# Side-chain swaps in a minibinder against a tRNA 2'-O-methylase

The target is a tRNA 2'-O-methylase from Thermodesulfobacteriota: MTSTIDTKDLKKLFEKEEPITLLDVRRKADYQANPNIIKGAAWRDPEKIGDWSKQLPAGQRTVVYCVKGGSVSQSVTDRLRGEGLDAVFLDGGLKNWIESGQPVEAVRYTIHDADIALLRQAGVSDDDIAHSVKVAEKALEIAARIPKDLDMELVGRGALFHDLGKAKTHEIEHGRLGAKMGAALGLPPEITAVMEKHICGGLSAEEAIELGLPVKDYTLATLEERIIIYADRLVDIITDGIVTIRDEKEAEERFAEILRTIPKYGKNDKTLERYLGYHEEIQGLSVQ

The starting binder has 92 residues: MTEEQRRNEAFSERFRPLLEELLDLNREYKALPPGDSRNQARIYATFQRKARALLALTRQANISPRSRRNKLELVQSLAAQLSRQYERDLRQ

Backbone model:
């Protein structure tokens, strides 16, 4: 098995619409200095490979690239192959891709260290912060698959801050308390609304009355909101260690089965129905 | 991967088969014919004993607070759900 491919080979994979995992593994500073990526790529910090490598899809080729196809992408490729993945690196990297006249696209949004710092300063535990970062990453990934003009700041920041109230409580009140905390921090109202609405996947006013919550409409009115909440449930499934998941793709493929089987995820008939609706909507809108 | 992530994963490998035993007992209970009070009591008692053991194991595990909380919540929810069903079945 060769460990490298060139620009022509990657173009052929795209033309054939062959399913691949495409990773931009430039060092953080290089990525931030040039926030343009090959279409379909996801940036992954090479210094944090232990955090993300085990969750990559195993049943398809993984193509990695860095700036020039040098030591970073080669090292990442070697690590991923050692873990059993069909991994190769792009010869000549992003530089050669661009010089060959191949397209890149601007990253529409990336998670800011300043926002992570706000979570920490508010008292959110490192464990909960790590989860919220994964939710934001998943939500942005899902949004990128949808050919609509989505508010990527809302998707990313809404996901990142959705559990802000866990600085105070892990009970159902964390939604309402989080929204209050977020407003005090100056977060936009569309982001604080996600915090309040995310409880049980978007409650009706009738359900809120039954739970003793303020009477209002908690439904997830925008596609951005539904993406965030779907991503939150996916990350729970992927990371909780409750269901055997070989990779992140399996969580999506088995979403309905898992929610019906595991009470923690489906909770009740109304909550289950809502989450399955979000899943079907998002899968139907997504392009491969 | 951090040392805490390794400990979480290692415990998850122990946790999942024990959870599957509880899920199997729950399915077995729900498949019983109406009025089979002897088998209802037997499966319920077995379920509650295994659930208590899994809760104790999880409380003692050297895992992150988030991982422990999520796993405890699940087992407690399963046990509460079956307890409510069993109480209904005792009344007929």
């Amino acid at each position: 098995m060769t460990s490298t491919i060139d620009t022509k080979d990657l173009k052929k994979l795209f033309e054939k619409e062959e399913p691949i995992t495409l990773l931009d593994v430039r060092r953080k500073a290089d990525y931030q200095a040039n926030p343009n990526i090959i279409k379909g790529a996801a940036w992954r910090d090479p210094e944090k490979i232990g955090d993300w490598s085990k969750q990559l899809p195993a049943g398809q080729r993984t193509v990695v690239y860095c700036v020039k196809g040098g030591s970073v992408s080669q090292s990442v490729t070697d690590r991923l192959r050692g873990e059993g993945l069909d991994a190769v690196f792009l010869d000549g990297g992003l530089k050669n891709w661009i010089e060959s006249g191949q397209p890149v696209e601007a990253v529409r949004y990336t998670i800011h260290d300043a926002d992570i710092a706000l979570l920490r300063q508010a008292g959110v535990s490192d464990d909960d912060i790590a989860h919220s970062v994964k939710v934001a990453e998943k939500a942005l990934e899902i949004a990128a698959r949808i050919p609509k003009d989505l508010d990527m700041e809302l998707v990313g920041r809404g996901a990142l801050f959705h559990d802000l109230g866990k600085a105070k409580t892990h009970e159902i009140e964390h939604g309402r308390l989080g929204a209050k905390m977020g407003a005090a921090l100056g977060l936009p109202p569309e982001i604080t609304a996600v915090m309040e609405k995310h409880i049980c996947g978007g409650l009706s006013a009738e359900e809120a009355i039954e739970l003793g919550l303020p009477v209002k409409d908690y439904t997830l009115a925008t596609l951005e909101e539904r993406i965030i909440i779907y991503a939150d449930r996916l990350v729970d499934i992927i990371t909780d260690g409750i269901v055997t998941i070989r990779d992140e793709k399996e969580a999506e493929e088995r979403f309905a089965e898992i929610l019906r089987t595991i009470p923690k995820y489906g909770k009740n008939d109304k909550t289950l129905e809502r989450y399955l609706g979000y899943h079907e909507e998002i899968q139907g809108l997504s392009v491969q | 991967m951090t040392e805490e992530q390794r400990r979480n994963e290692a415990f998850s490998e122990r946790f999942r088969p024990l959870l599957e035993e509880l899920l199997d007992l729950n399915r077995e209970y729900k498949a019983l014919p109406p009025g089979d009070s002897r088998n209802q009591a037997r499966i319920y008692a077995t379920f509650q004993r295994k659930a208590r053991a899994l809760l104790a194991l999880t409380r003692q595990a050297n895992i992150s607070p988030r991982s422990r909380r999520n796993k405890l919540e699940l087992v407690q929810s399963l046990a509460a759900q079956l307890s409510r069903q069993y109480e209904r079945d005792l009344r007929q």

The site on the target has a polar patch formed by Asp127, Asp128, His131, His170 and Asp236. It continues past Asp240 to a loop running from Gly241 to Thr244, and takes in the stretch from Thr261 to Lys267. The binder meets this surface mainly with helices 1 and 3.

All structures and binding effects here are computed, so read them as predictions rather than measurements. Each design makes one swap in the binder and is compared with the parent, meaning the best design so far.

## Charged residues on helix 3

Binder Arg69 forms a salt bridge with target Asp128, and both rests against and hydrogen-bonds to target His170. Is Arg69Thr favourable or unfavourable for binding?

It is predicted to be strongly unfavourable. Thr69 makes no lasting contact, and binder Met1 and Ser12 lose theirs too. Threonine is uncharged and probably too short to reach either of arginine's partners.

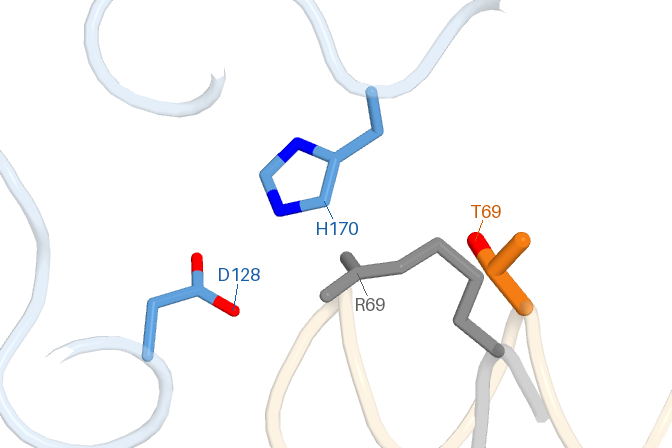
Arg69Thr, with the old side chain in gray, the new one in orange, and target Asp128 and His170 in blue. Throughout, dashed lines are the polar contacts of just the one model drawn; the discussion ignores those that don't recur across predictions.

Binder Glu73 makes a salt bridge with target Lys264. Does Glu73Trp weaken or strengthen the association?

It weakens the modelled association. Trp73 finds no stable partner on the target, which suggests that the bulky, rigid ring cannot settle beside the lysine.

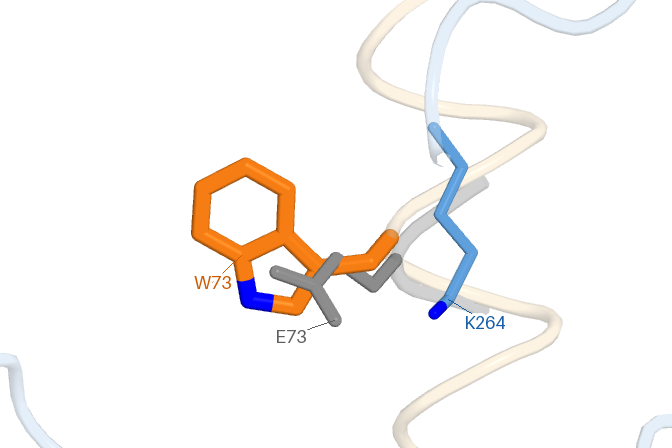
Glu73Trp beside target Lys264.

The parent still has Arg69 engaging target Asp128 and His170. What does Arg69Phe do to affinity?

Predicted affinity decreases, though less than with threonine. An aromatic ring could in principle stack on histidine, but Phe69 holds no steady contact. Size alone apparently cannot replace arginine's charge and hydrogen bonding.

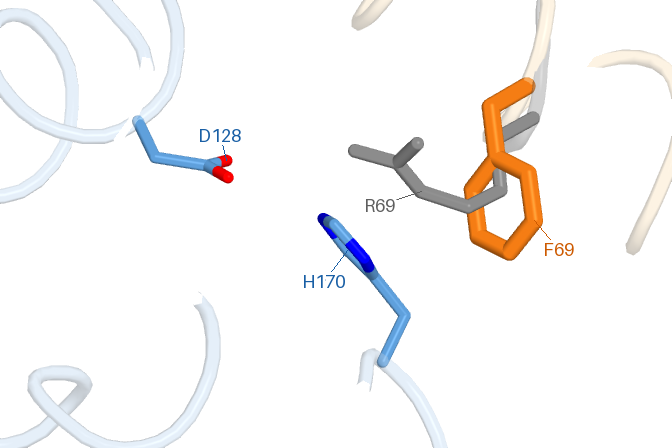
Arg69Phe with target Asp128 and His170.

## The N-terminus and helix 1

Binder Met1 lies against target Gly50. Is Met1Asn favourable or unfavourable?

Neither; it looks neutral in the model, and the parent stays. Asn1 gives up the contact, so this touch from a probably mobile chain end seems to count for little.

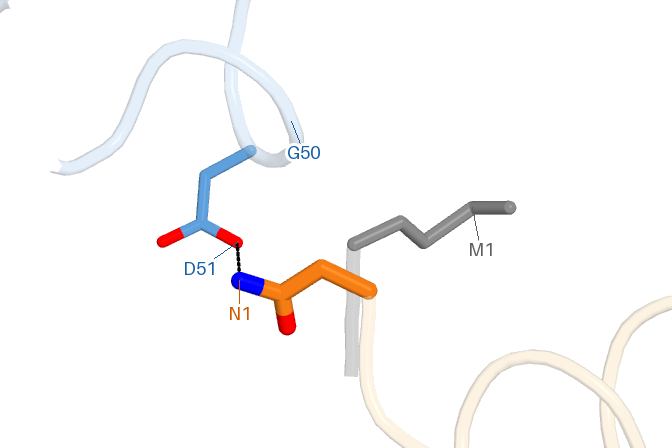
Met1Asn near target Gly50 and Asp51.

Leu19, on binder helix 1, only grazes target Ile242. Does Leu19Phe weaken or strengthen the association?

It strengthens the predicted association, and this design becomes the parent. Phe19 packs against Ile242, and binder Phe15 now joins it. On helix 3, Glu73 gains packing with target Lys264 and Ser77 with target Pro263, while some contacts with target Gly50 and Gly241 lapse. The larger ring probably closes a gap around the hydrophobic isoleucine.

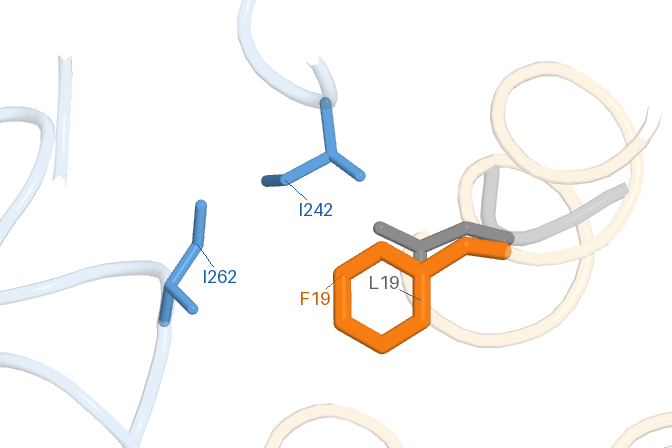
Leu19Phe with target Ile242 and Ile262.

## Helix 3 beside target Pro263 and Lys264

In the new parent, binder Glu73 leans on target Lys264 and forms its salt bridge with target Lys267. How does Glu73Asp affect affinity?

There is no discernible effect on computed affinity, so Glu73 stays. The shorter aspartate keeps the Lys264 contact but loses the salt bridge. That charge pair seems to add little, as is common where water competes for both partners.

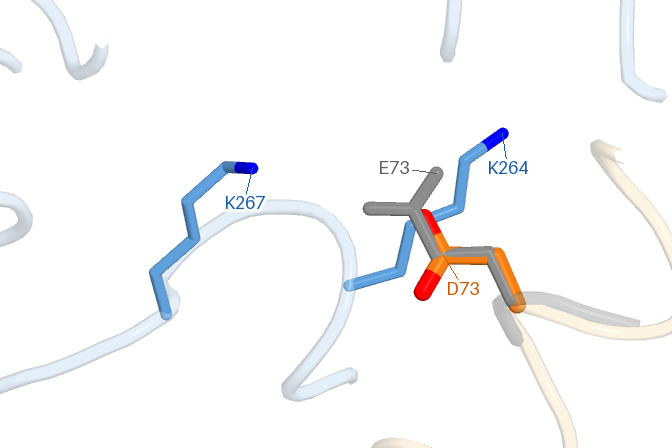
Glu73Asp with target Lys264 and Lys267.

Binder Ser77 touches target Pro263 and hydrogen-bonds to the backbone of target Lys264. Does Ser77Thr favour or disfavour binding?

Neither, by prediction, and the swap is not kept. Threonine preserves both interactions and adds packing against Lys264. Its hydroxyl can do the same job as serine's, and the extra methyl apparently brings little.

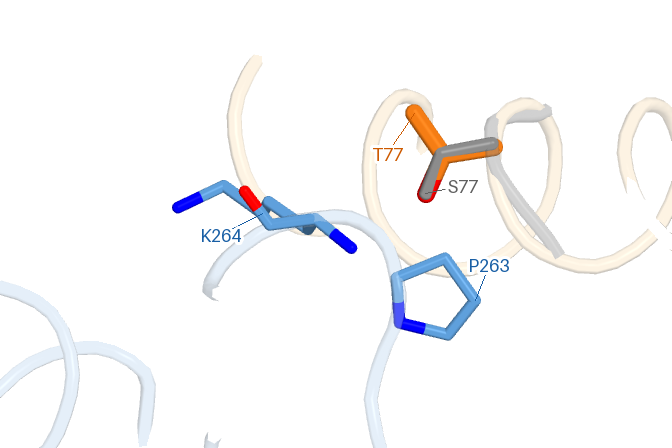
Ser77Thr with target Pro263 and Lys264.

## The Ile242 loop and the polar patch

The parent's Phe19 sits against target Ile242. Does Phe19Ser loosen or tighten the association?

It loosens it in the model, so Phe19 is retained. Ser19 scarcely reaches Ile242, and binder Phe15 loses its hold there as well. Added contacts from binder Ser12 and Arg16 to the loop do not compensate. Both leucine and serine fall short of phenylalanine, which points to a need for hydrophobic bulk.

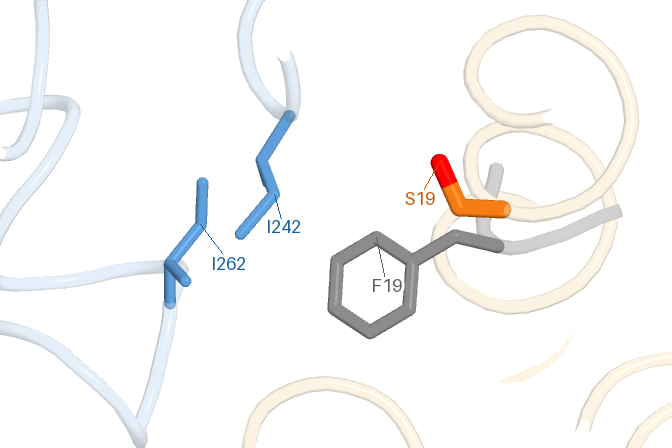
Phe19Ser with target Ile242 and Ile262.

Arg66, early in binder helix 3, forms salt bridges with target Asp128 and Asp236. It also packs against target Asp127 and His131 and hydrogen-bonds to the latter, although the like charge of target Lys166 is close. Is Arg66Glu favourable or unfavourable?

The prediction is strongly unfavourable. The variant cannot be placed reliably on the target, so its contacts are unknown. A carboxylate among these aspartates would probably turn attraction into repulsion, outweighing any help from Lys166.

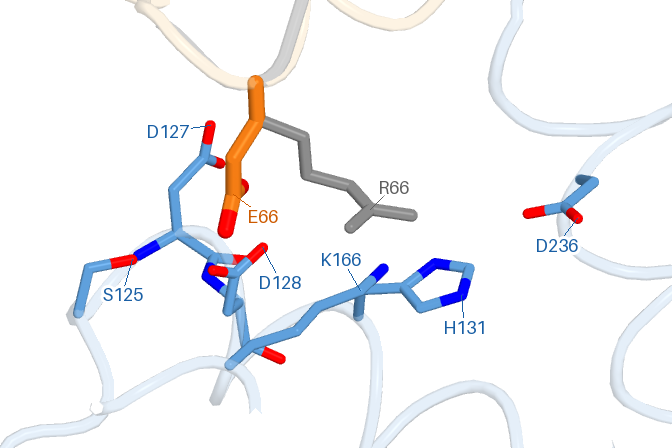
Arg66Glu laid onto the parent's pose, with target Ser125, Asp127, Asp128, His131, Lys166 and Asp236.

Lys71, on binder helix 3, hydrogen-bonds to the backbone of target Asp240. Does Lys71Tyr weaken or strengthen the association?

It is expected to do neither, and Lys71 stays. Tyr71 loses the bond and only brushes target Asp240 and Ile242, so the bond appears dispensable.

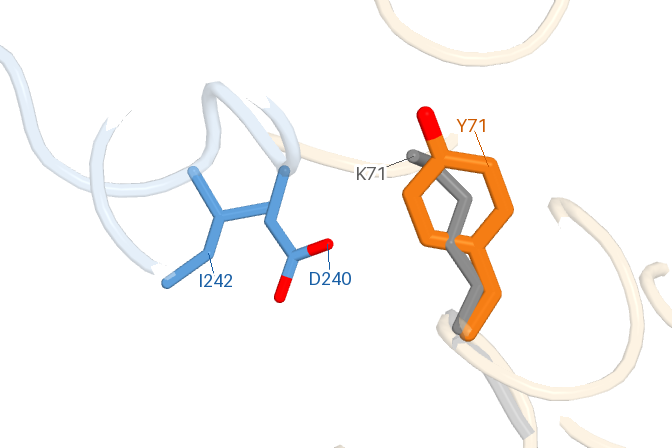
Lys71Tyr with target Asp240 and Ile242.

## Further along helix 1

Binder Leu23 makes only glancing contact with target Thr261. What is the effect of Leu23Lys on affinity?

Predicted affinity drops sharply. Lys23 just skims target Thr261 and Ile262, and the binder even gains contacts elsewhere, so the contacts do not explain the result. One possibility is that leucine supports the binder's own hydrophobic packing, where a charge would be costly.

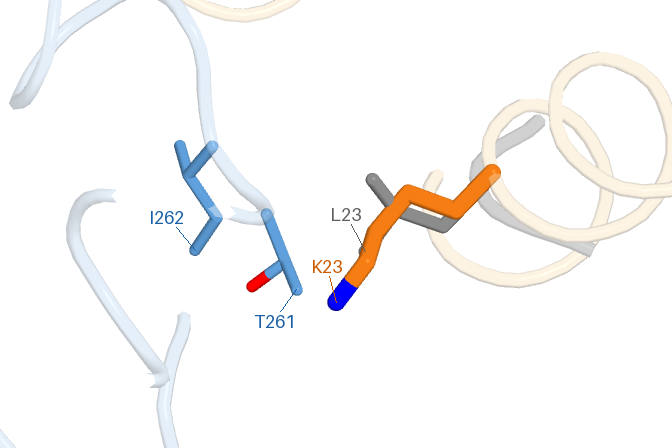
Leu23Lys near target Thr261 and Ile262.

Binder Glu20 lies at the fringe of target Ile242 and Thr244. Is Glu20Gln favourable or unfavourable for binding?

Neither; the computed effect is neutral, and the parent is unchanged. Gln20 has no persistent target contact, and the charge at this peripheral position seems unimportant.

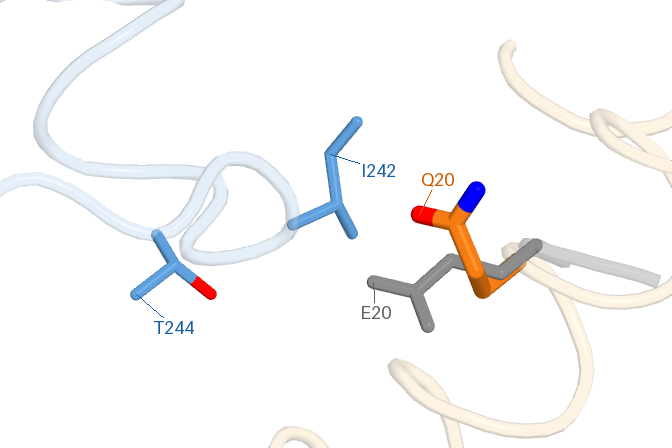
Glu20Gln near target Ile242 and Thr244.

## The middle of helix 3

Binder Leu74 packs against target Ile242 and Lys264. Does Leu74Val weaken or strengthen the association?

It strengthens the modelled association, and the parent now carries Leu19Phe + Leu74Val. Val74 keeps both partners. On helix 1, Ser12 and Arg16 gain packing against the target loop, although Arg16 loses its hydrogen bond to the backbone of target Gly241. The smaller hydrophobic side chain may let the binder seat more snugly.

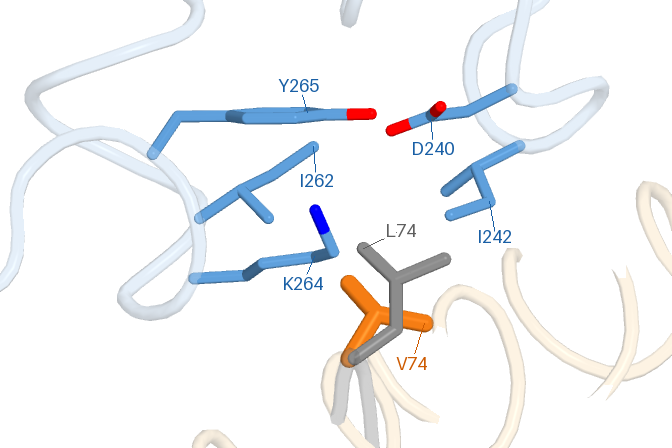
Leu74Val with target Asp240, Ile242, Ile262, Lys264 and Tyr265.

Binder Val74 now occupies that spot against target Ile242 and Lys264. How does Val74Tyr change affinity?

Computed affinity falls steeply, so valine stays. Tyr74 keeps both contacts and adds packing and hydrogen bonds with target Asp240 and Tyr265. However, binder Asn70 loses its packing against Asp240 and Lys264, and binder Glu73 switches its salt bridge from target Lys267 to Lys264. The large ring probably crowds its neighbours, at a cost its own contacts cannot repay.

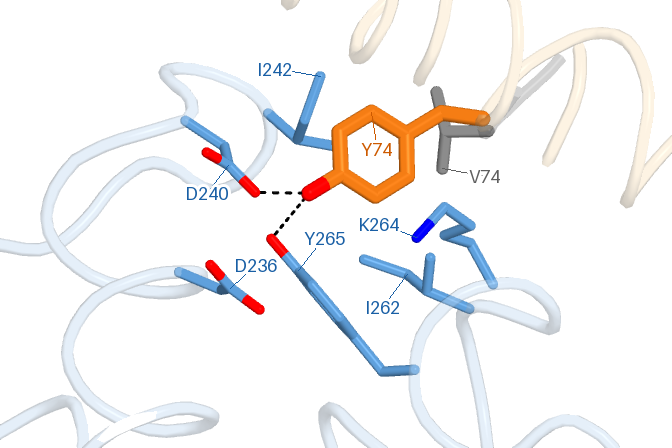
Val74Tyr with target Asp236, Asp240, Ile242, Ile262, Lys264 and Tyr265.

The parent's Glu73 rests on target Lys264 and pairs with target Lys267. Is Glu73Arg favourable or unfavourable?

Neither; the charge reversal is predicted to be neutral and is not carried forward. Arg73 loses the salt bridge but still lies against Lys264. Aspartate also keeps that contact, whereas tryptophan, tried in the starting binder, does not. Fit beside the lysine may therefore matter more than charge.

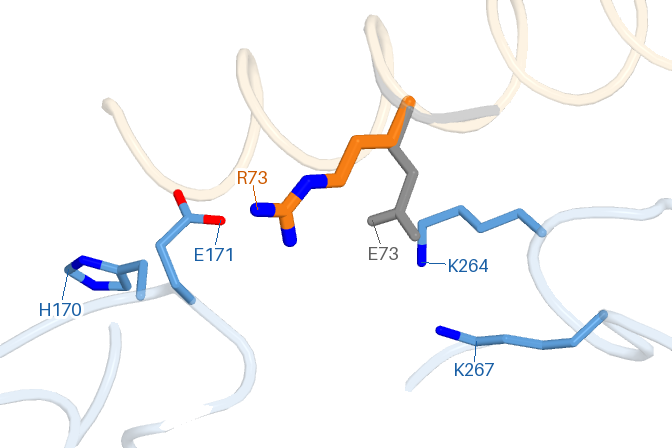
Glu73Arg with target His170, Glu171, Lys264 and Lys267.

## Helix 1 against target Gly241

Binder Ser12 sits against target Gly241. Does Ser12Tyr weaken or strengthen the association?

It greatly weakens the predicted association. Tyr12 reaches target Gly241 and Ile242, but binder Phe15 loses contact with Ile242, and binder Arg16 with both. Glycine allows a close approach, and a large ring here likely props helix 1 away from the loop.

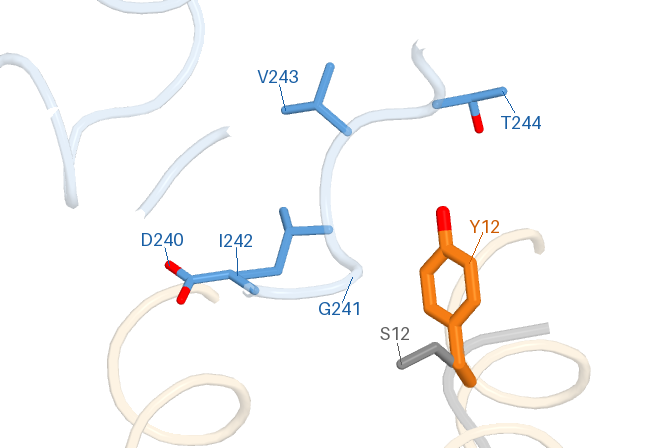
Ser12Tyr with target Asp240, Gly241, Ile242, Val243 and Thr244.

Binder Arg16 lies along target Gly241, Ile242 and Thr244. What does Arg16Ile do to affinity?

Predicted affinity shows no discernible change, and Arg16 stays. Ile16 still covers Gly241 and Ile242, and trades Thr244 for target Val243. The position seems to contribute through packing, which either side chain can supply.

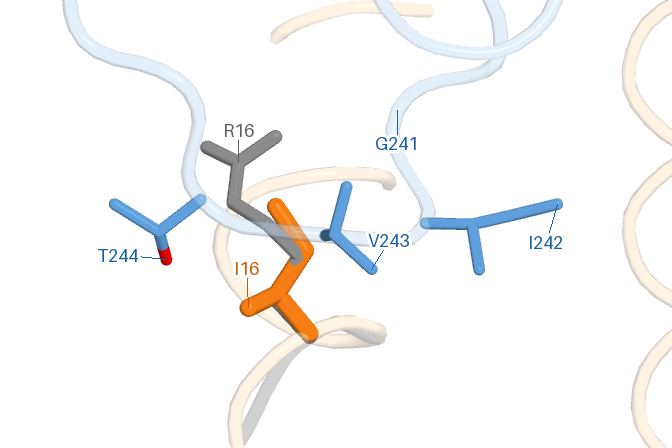
Arg16Ile with target Gly241, Ile242, Val243 and Thr244.

## The whole interface

The best design overall is Leu19Phe + Leu74Val, which has a confidently modelled interface and is predicted to bind far better than the starting binder.

Its sequence is: MTEEQRRNEAFSERFRPLFEELLDLNREYKALPPGDSRNQARIYATFQRKARALLALTRQANISPRSRRNKLEVVQSLAAQLSRQYERDLRQ

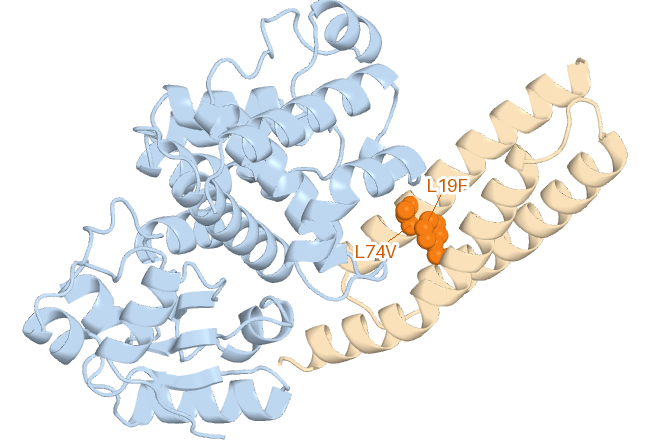
The whole final complex, with the target in pale blue, the binder in pale orange and the side chains of Leu19Phe + Leu74Val as orange spheres.

At the target's polar patch, the predictions favour long, positively charged hydrogen-bond donors: binder Arg66 against target Asp128 and Asp236, and binder Arg69 against target Asp128 and His170. Around target Ile242 they favour side chains sized to the space, with a large hydrophobic ring at binder position 19, a compact hydrophobic residue at 74 and a small residue at 12. Leucine is preferred to lysine at 23, despite hardly meeting the target.

Binder positions 1, 16, 20, 71 and 77 each tolerate the one swap tried, and 73 accepts either charge. The predictions argue against an acid at 66, threonine or phenylalanine at 69, a small polar residue at 19, and bulky aromatic rings at 12, 73 or 74.